Student: The target is an excisionase family DNA binding domain protein from Acidobacteriaceae, possibly a single domain of it: MSPLGETPAKFLTAEEAAVHLGCLNSRTVSRWAREGYLPAYALGEGKRRLWRFLLTDLDAWMRARRTVTA

The starting binder is this nanobody: QVQLQESGGGLVQAGGSLRLSCAASGRTFIINTMGWFRQAPGKEREFVATVSFFDGRTVYADFVKGRFTLSRDNAKNMVYLQMNSLKPEDTAVYYCGATRNWRARRGEEEYNYWGQGTQVTVSS

Predicted starting complex, target first:
């Protein structure tokens, strides 16, 4: 077992990202990627877009959702 | 459901400085990018500067050439435009824009929320 250190980049599917973000559904995650609301990487050029999500991007995106009171 | 309010405009002599502010209110958690555009009489609205709240990337129009600095209040959904070395050509109504898109984009069509604008007039 290696000691704790930097974790390699991990890319998630829309389904995995939905779970990571708190049990959203993959359709919502895919729509948010298409809309540019959620950072994502597009794969392929067919009629059906394949999305991948970098784990650290999802975490940073969630942290940016933190509300701020006056 | 998002309201933007600009402030800080006014009349200033060429070579002078102004600082514009834009405050967002309402459903601000959906905003990922905010920026500034301007429109002179009889002209189309043109891009000035924008910043992504996701990655902090800031993009400036070429005409800015270091004269303007866009900054963000890291505690709130506010942006500031520090305008230095102002020229008569900078005279315009300055608009704050916001979008859900995380990318710092230049096109006005990318922005869905707009303020009412603040007038900047630079006299020679």
């Amino acid at each position: 077992m290696s000691p704790l250190g930097e974790t390699p980049a991990k890319f998630l599917t829309a389904e995995e990202a939905a779970v990571h973000l708190g049990c959203l559904n993959s359709r919502t995650v895919s729509r948010w990627a298409r809309e540019g609301y959620l950072p994502a990487y597009a794969l392929g050029e067919g009629k059906r877009r394949l999305w991948r999500f970098l784990l650290t991007d999802l975490d940073a995106w969630m942290r940016a959702r933190r509300t701020v009171t006056a | 459901q998002v309201q933007l309010q600009e402030s800080g405009g006014g009349l200033v002599q060429a070579g002078g400085s102004l600082r514009l502010s834009c405050a967002a209110s309402g459903r601000t958690f959906i905003i990922n990018t905010m920026g500034w555009f301007r429109q002179a009489p009889g002209k189309e609205r043109e891009f000035v500067a924008t910043v992504s709240f996701f990655d902090g990337r800031t993009v400036y129009a070429d005409f800015v050439k270091g004269r303007f600095t866009l900054s963000r209040d890291n505690a709130k959904n506010m942006v500031y435009l520090q305008m230095n070395s102002l020229k008569p050509e900078d005279t315009a109504v300055y608009y704050c824009g916001a979008t859900r898109n995380w990318r710092a984009r230049r096109g006005e069509e990318e922005y869905n929320y707009w303020g009412q604008g603040t007038q900047v007039t630079v006299s020679s």

Where do they meet?

Tutor: On target loop residues G36 to P39 and the helical residues E35, D57, A60, W61 and R65. The binder contributes F29 and N32 from CDR1, F54 from CDR2, and R100, N101 and W102 from CDR3, numbered sequentially rather than by an antibody scheme. Every verdict on binding, like every structure, comes from computation rather than measurement.

Student: With that design as the baseline, what does the binder substitution W102Q do?

Tutor: Predicted binding is far weaker. W102 lies against target G36 and P39 and makes a backbone-to-backbone hydrogen bond with G36. With glutamine there is no reliable pose, perhaps because a flexible amide replaces the ring's packing poorly.

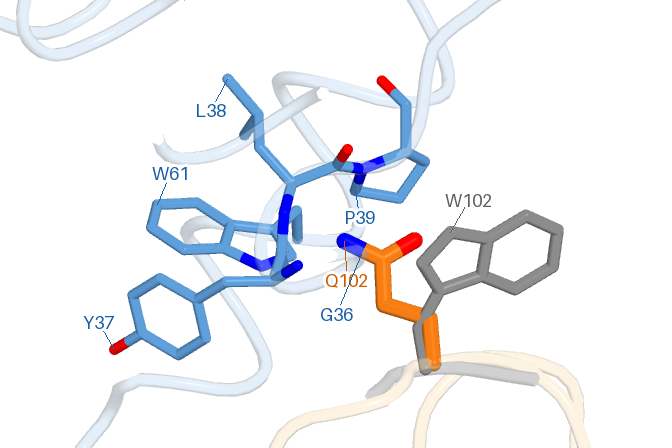
W102Q laid onto the earlier pose, with the old side chain gray, the new one orange, and target G36, Y37, L38, P39 and W61 blue. Here and below, any dashes link polar atoms that lie close in one sampled model; the text goes by what most predictions agree on, which may be fewer bonds.

Student: And D55N, in CDR2?

Tutor: Computed binding stays about the same, so the baseline stands. Neither side chain keeps contact with the target, which suggests this negative charge matters little.

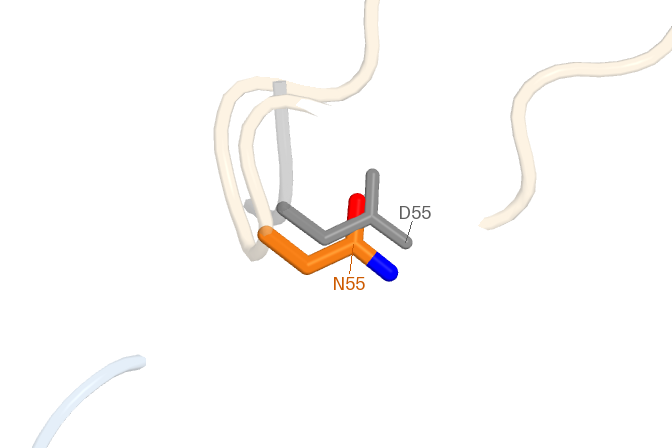
D55N, with no target residue close enough to draw.

Student: What about F54H, next door?

Tutor: It comes out behind in the prediction. F54 rests on target P39, D57, A60 and W61, whereas the histidine design cannot be placed with confidence. A smaller, more polar ring probably suits this largely hydrophobic patch less well.

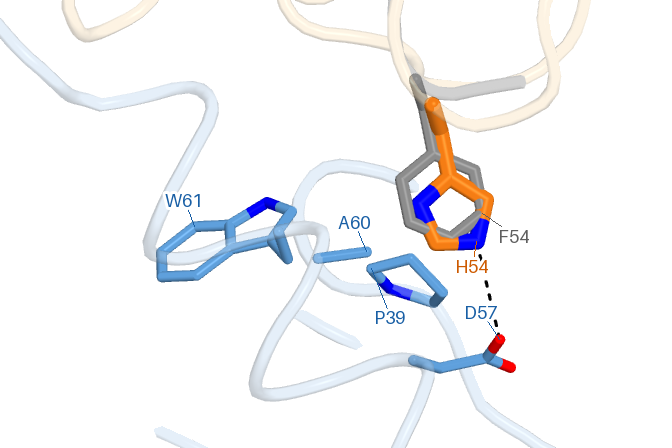
F54H beside target P39, D57, A60 and W61.

Student: How does F29Y fare?

Tutor: Predicted affinity increases, and this becomes the baseline. F29 makes a backbone hydrogen bond to target R65; tyrosine keeps it and also leans against that residue. Aromatic rings often pair well with arginine, so the added packing plausibly explains the gain.

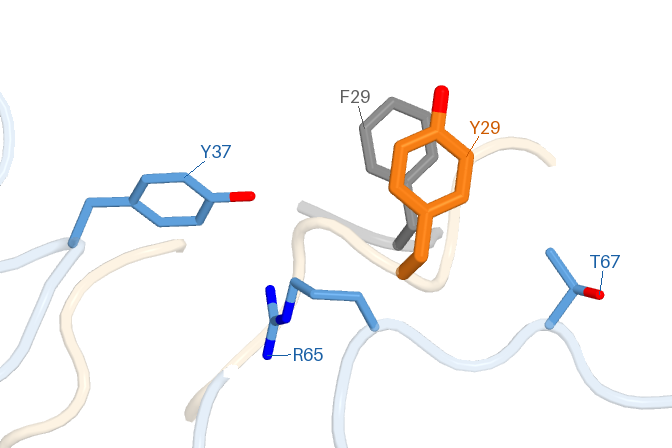
F29Y beside target Y37, R65 and T67.

Student: Suppose I31D, F54Y, R100W and N101L come together.

Tutor: Computed binding goes down sharply, and no dependable pose emerges. In the baseline, binder I31 grazes target R65, binder F54 rests on target P39 and D57, binder R100 forms a salt bridge with target E35, and binder N101 touches target G36. Charge, bulk and polarity change at once, so no single substitution can be blamed.

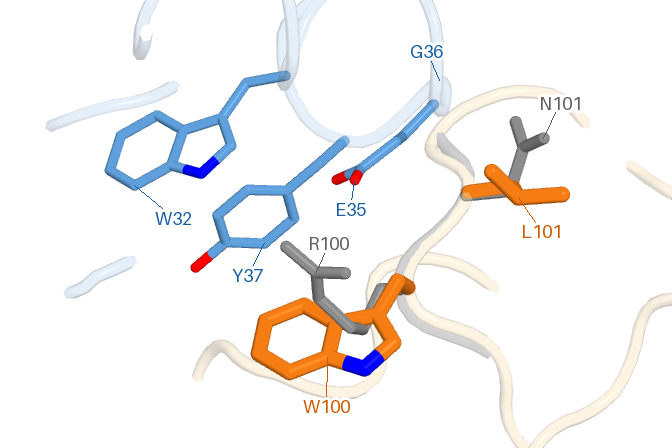
R100W and N101L laid onto the earlier pose, with target W32, E35, G36 and Y37.

Student: What does R100M do alone?

Tutor: Predicted binding is weaker. Methionine preserves arginine's packing against target Y37 but, being uncharged, loses the salt bridge to E35. That is the likely cost in this design.

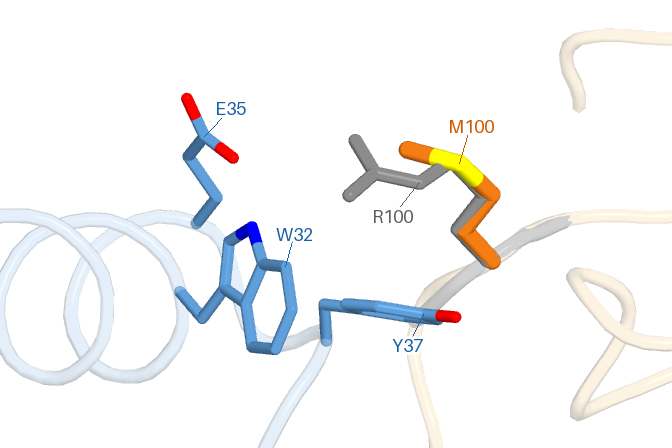
R100M near target W32, E35 and Y37.

Student: And W102S?

Tutor: Predicted affinity decreases. Serine keeps the backbone bond with target G36 and the contact with P39, and adds a hydrogen bond to the Y37 backbone, but no longer packs against G36. The new bond apparently cannot make up for the missing ring.

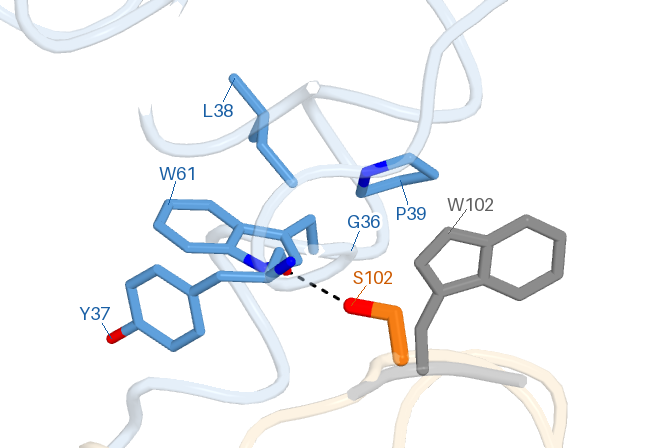
W102S with target G36, Y37, L38, P39 and W61.

Student: What happens with W102E?

Tutor: It comes out far behind in the prediction, with no trustworthy pose. Tryptophan's contacts are with target G36 and P39, neither of which offers a positive charge, so a carboxylate probably has little reason to leave water for this spot.

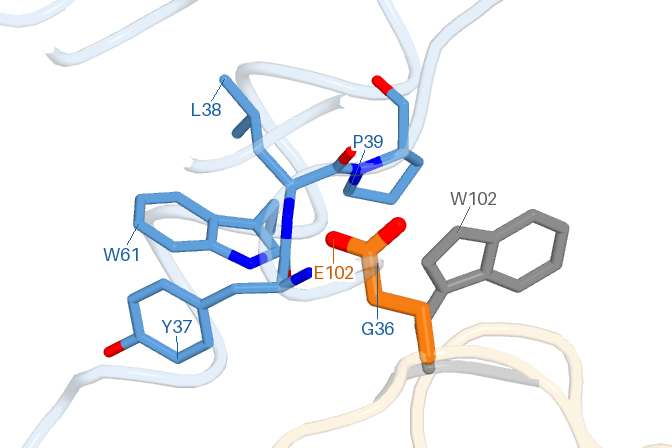
W102E laid onto the earlier pose, with target G36, Y37, L38, P39 and W61.

Student: Back in CDR1, what about N32F?

Tutor: Predicted affinity decreases steeply. N32 hydrogen bonds to target R65 and the backbone of Y37. Phenylalanine's side chain can make neither bond and needs more room, which may be why the binder's placement becomes uncertain.

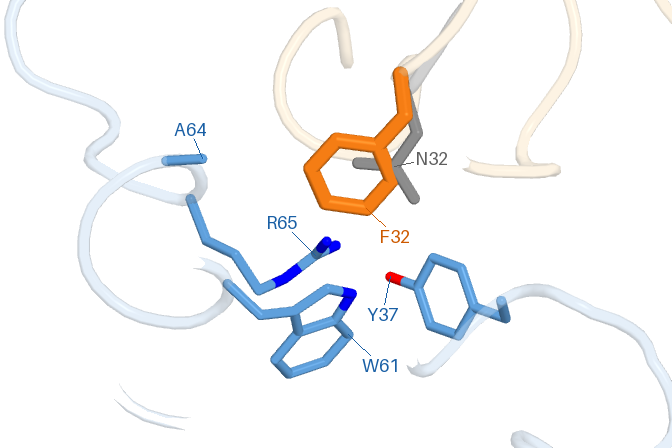
N32F among target Y37, W61, A64 and R65.

Student: And A104L, in CDR3?

Tutor: Computed binding goes up, and L104 joins Y29 in the baseline. Neither alanine nor leucine touches the target consistently, but two hydrogen bonds appear elsewhere: a backbone bond from binder I31 to target R65, and one from binder N32 to target W61. Leucine may influence how the loops sit, though its own contacts do not explain the gain.

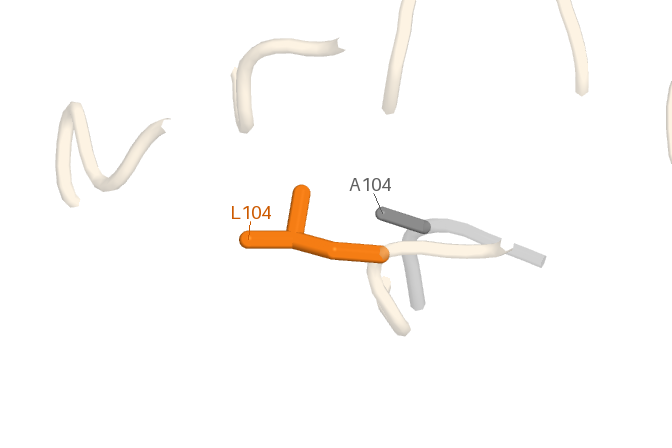
A104L, with no target residue near enough to show.

Student: What comes of combining Y29F, D55N, L104A and G107K?

Tutor: Predicted binding is much weaker. Position 29 keeps its backbone bond to target R65 but loses the packing, and the two hydrogen bonds just gained disappear. Binder positions 55, 104 and 107 have no lasting target contact before or after. Undoing both earlier gains probably matters, but the part played by G107K cannot be separated out.

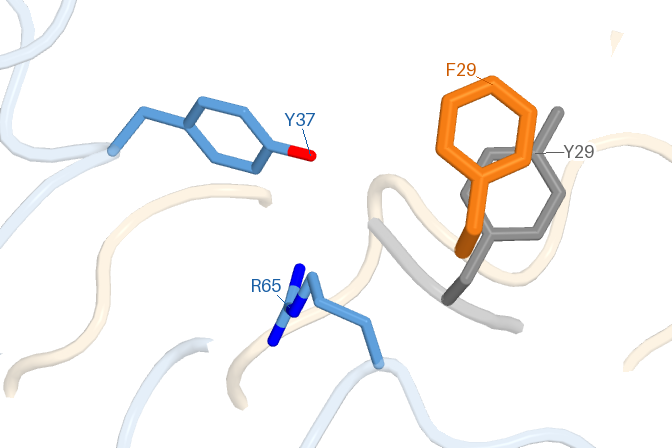
Y29F beside target Y37 and R65.

Student: How about N32L?

Tutor: Computed binding goes down a long way, leaving no convincing pose. The baseline's N32 bonds to target W61, R65 and the Y37 backbone. Leucine is close to asparagine in shape but has no polar group, so this result and N32F together point to hydrogen bonding rather than size alone.

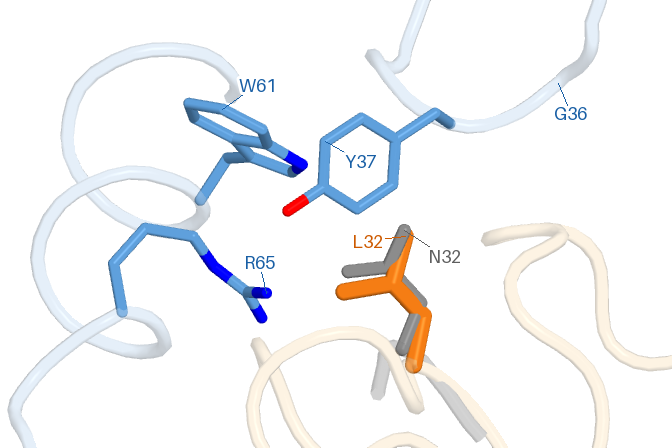
N32L among target G36, Y37, W61 and R65.

Student: What does W102F do?

Tutor: Predicted affinity decreases greatly. Yet phenylalanine keeps the backbone bond with target G36, still lies against G36 and P39, and adds contact with L38. These contacts do not explain the loss, but an aromatic ring alone is evidently not enough.

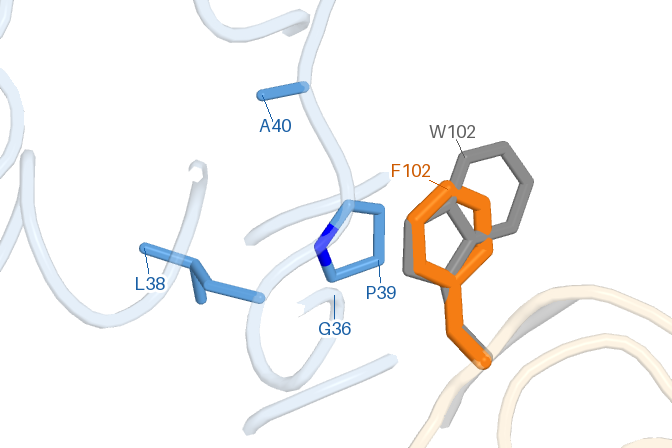
W102F with target G36, L38, P39 and A40.

Student: And I31P, F54Y, R100H and W102I as a group?

Tutor: The design falls far behind in the prediction and has no reliable pose. The replaced residues supply, respectively, a backbone bond to target R65, packing around W61, the E35 salt bridge, and contact with G36 and P39. Proline restricts the backbone, tyrosine adds a hydroxyl, histidine is mostly uncharged and isoleucine lacks a ring. Any of these could contribute.

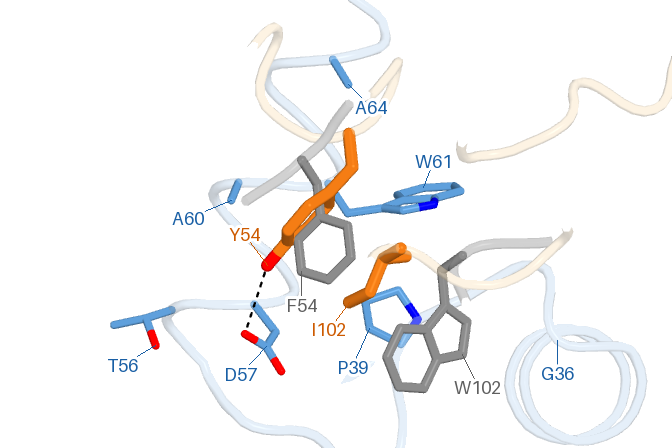
F54Y and W102I with target G36, P39, T56, D57, A60, W61 and A64.

Student: What about Y29W?

Tutor: Predicted affinity is essentially unchanged, and Y29 stays. Tryptophan retains the bond and packing with target R65, adding a backbone hydrogen bond to Y37 and contact with T67. There seems to be room for a larger ring, but extra contacts need not bring a benefit.

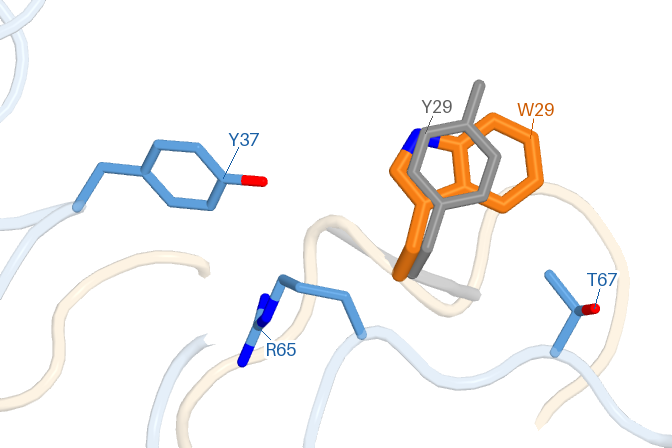
Y29W beside target Y37, R65 and T67.

Student: How do I30L, T33A, F53E and R100K fare together?

Tutor: They come out ahead in the prediction, and all four enter the baseline. Before and after, binder position 30 only brushes target Y37 and R65, position 53 brushes target A64, and position 33 has no persistent contact. K100 gives up arginine's salt bridge to target E35 and only grazes G36 and Y37. Meanwhile binder Y29 gains a backbone hydrogen bond to target Y37.

A subtle repositioning of CDR1 may help, although Y29W gains such a bond without benefit, and no single substitution can take the credit. The salt bridge appears dispensable in this combination. Since lysine is charged and methionine is not, positive charge might still count.

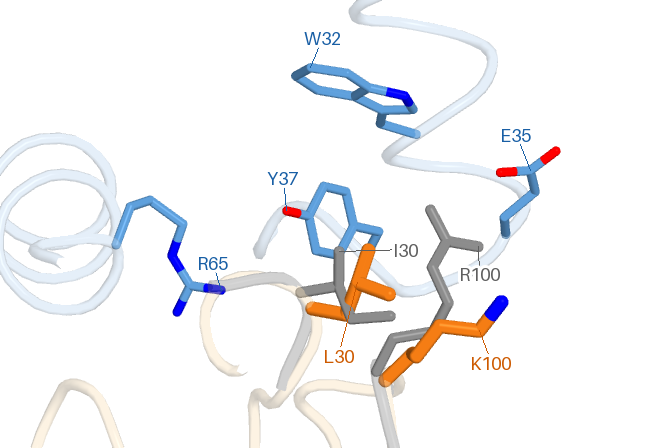
R100K and I30L with target W32, E35, Y37 and R65.

Student: What does D55N do on this baseline?

Tutor: Computed binding holds about level, so D55 remains. As before, neither residue engages the target steadily.

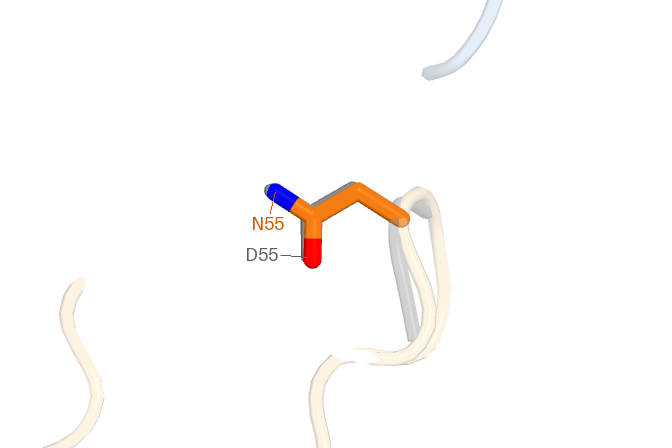
D55N, with no target residue within drawing range.

Student: Which design is best overall?

Tutor: The one carrying F29Y, I30L, T33A, F53E, R100K and A104L. Its predicted binding is far stronger than the starting design's, and its modelled interface is moderately confident. Its sequence is: QVQLQESGGGLVQAGGSLRLSCAASGRTYLINAMGWFRQAPGKEREFVATVSEFDGRTVYADFVKGRFTLSRDNAKNMVYLQMNSLKPEDTAVYYCGATKNWRLRRGEEEYNYWGQGTQVTVSS

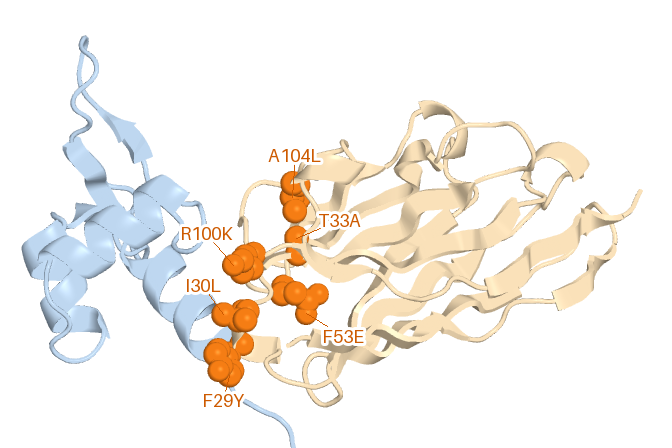
The whole final complex, with the target pale blue, the binder pale orange, and side chains that differ from the start as orange spheres.

Student: So what does this target want from a binder?

Tutor: In CDR1, the predictions favor tyrosine or tryptophan at 29 against target R65, and asparagine at 32 to hydrogen bond with target Y37, W61 and R65. They favor phenylalanine at binder position 54, on the patch around target P39 and W61, and tryptophan at 102, over target G36 and P39. Supporting contacts join binder I31 to target R65, binder N101 to target G36, and framework N77 to target V68.

At binder position 100 they lean toward a positive side chain, though lysine appears only alongside other substitutions. Leucine is favored at 104 despite lacking steady contact, and 55 accepts aspartate or asparagine. They argue against hydrophobic replacements at 32, histidine at 54, methionine at 100, and giving up tryptophan at 102, even for phenylalanine.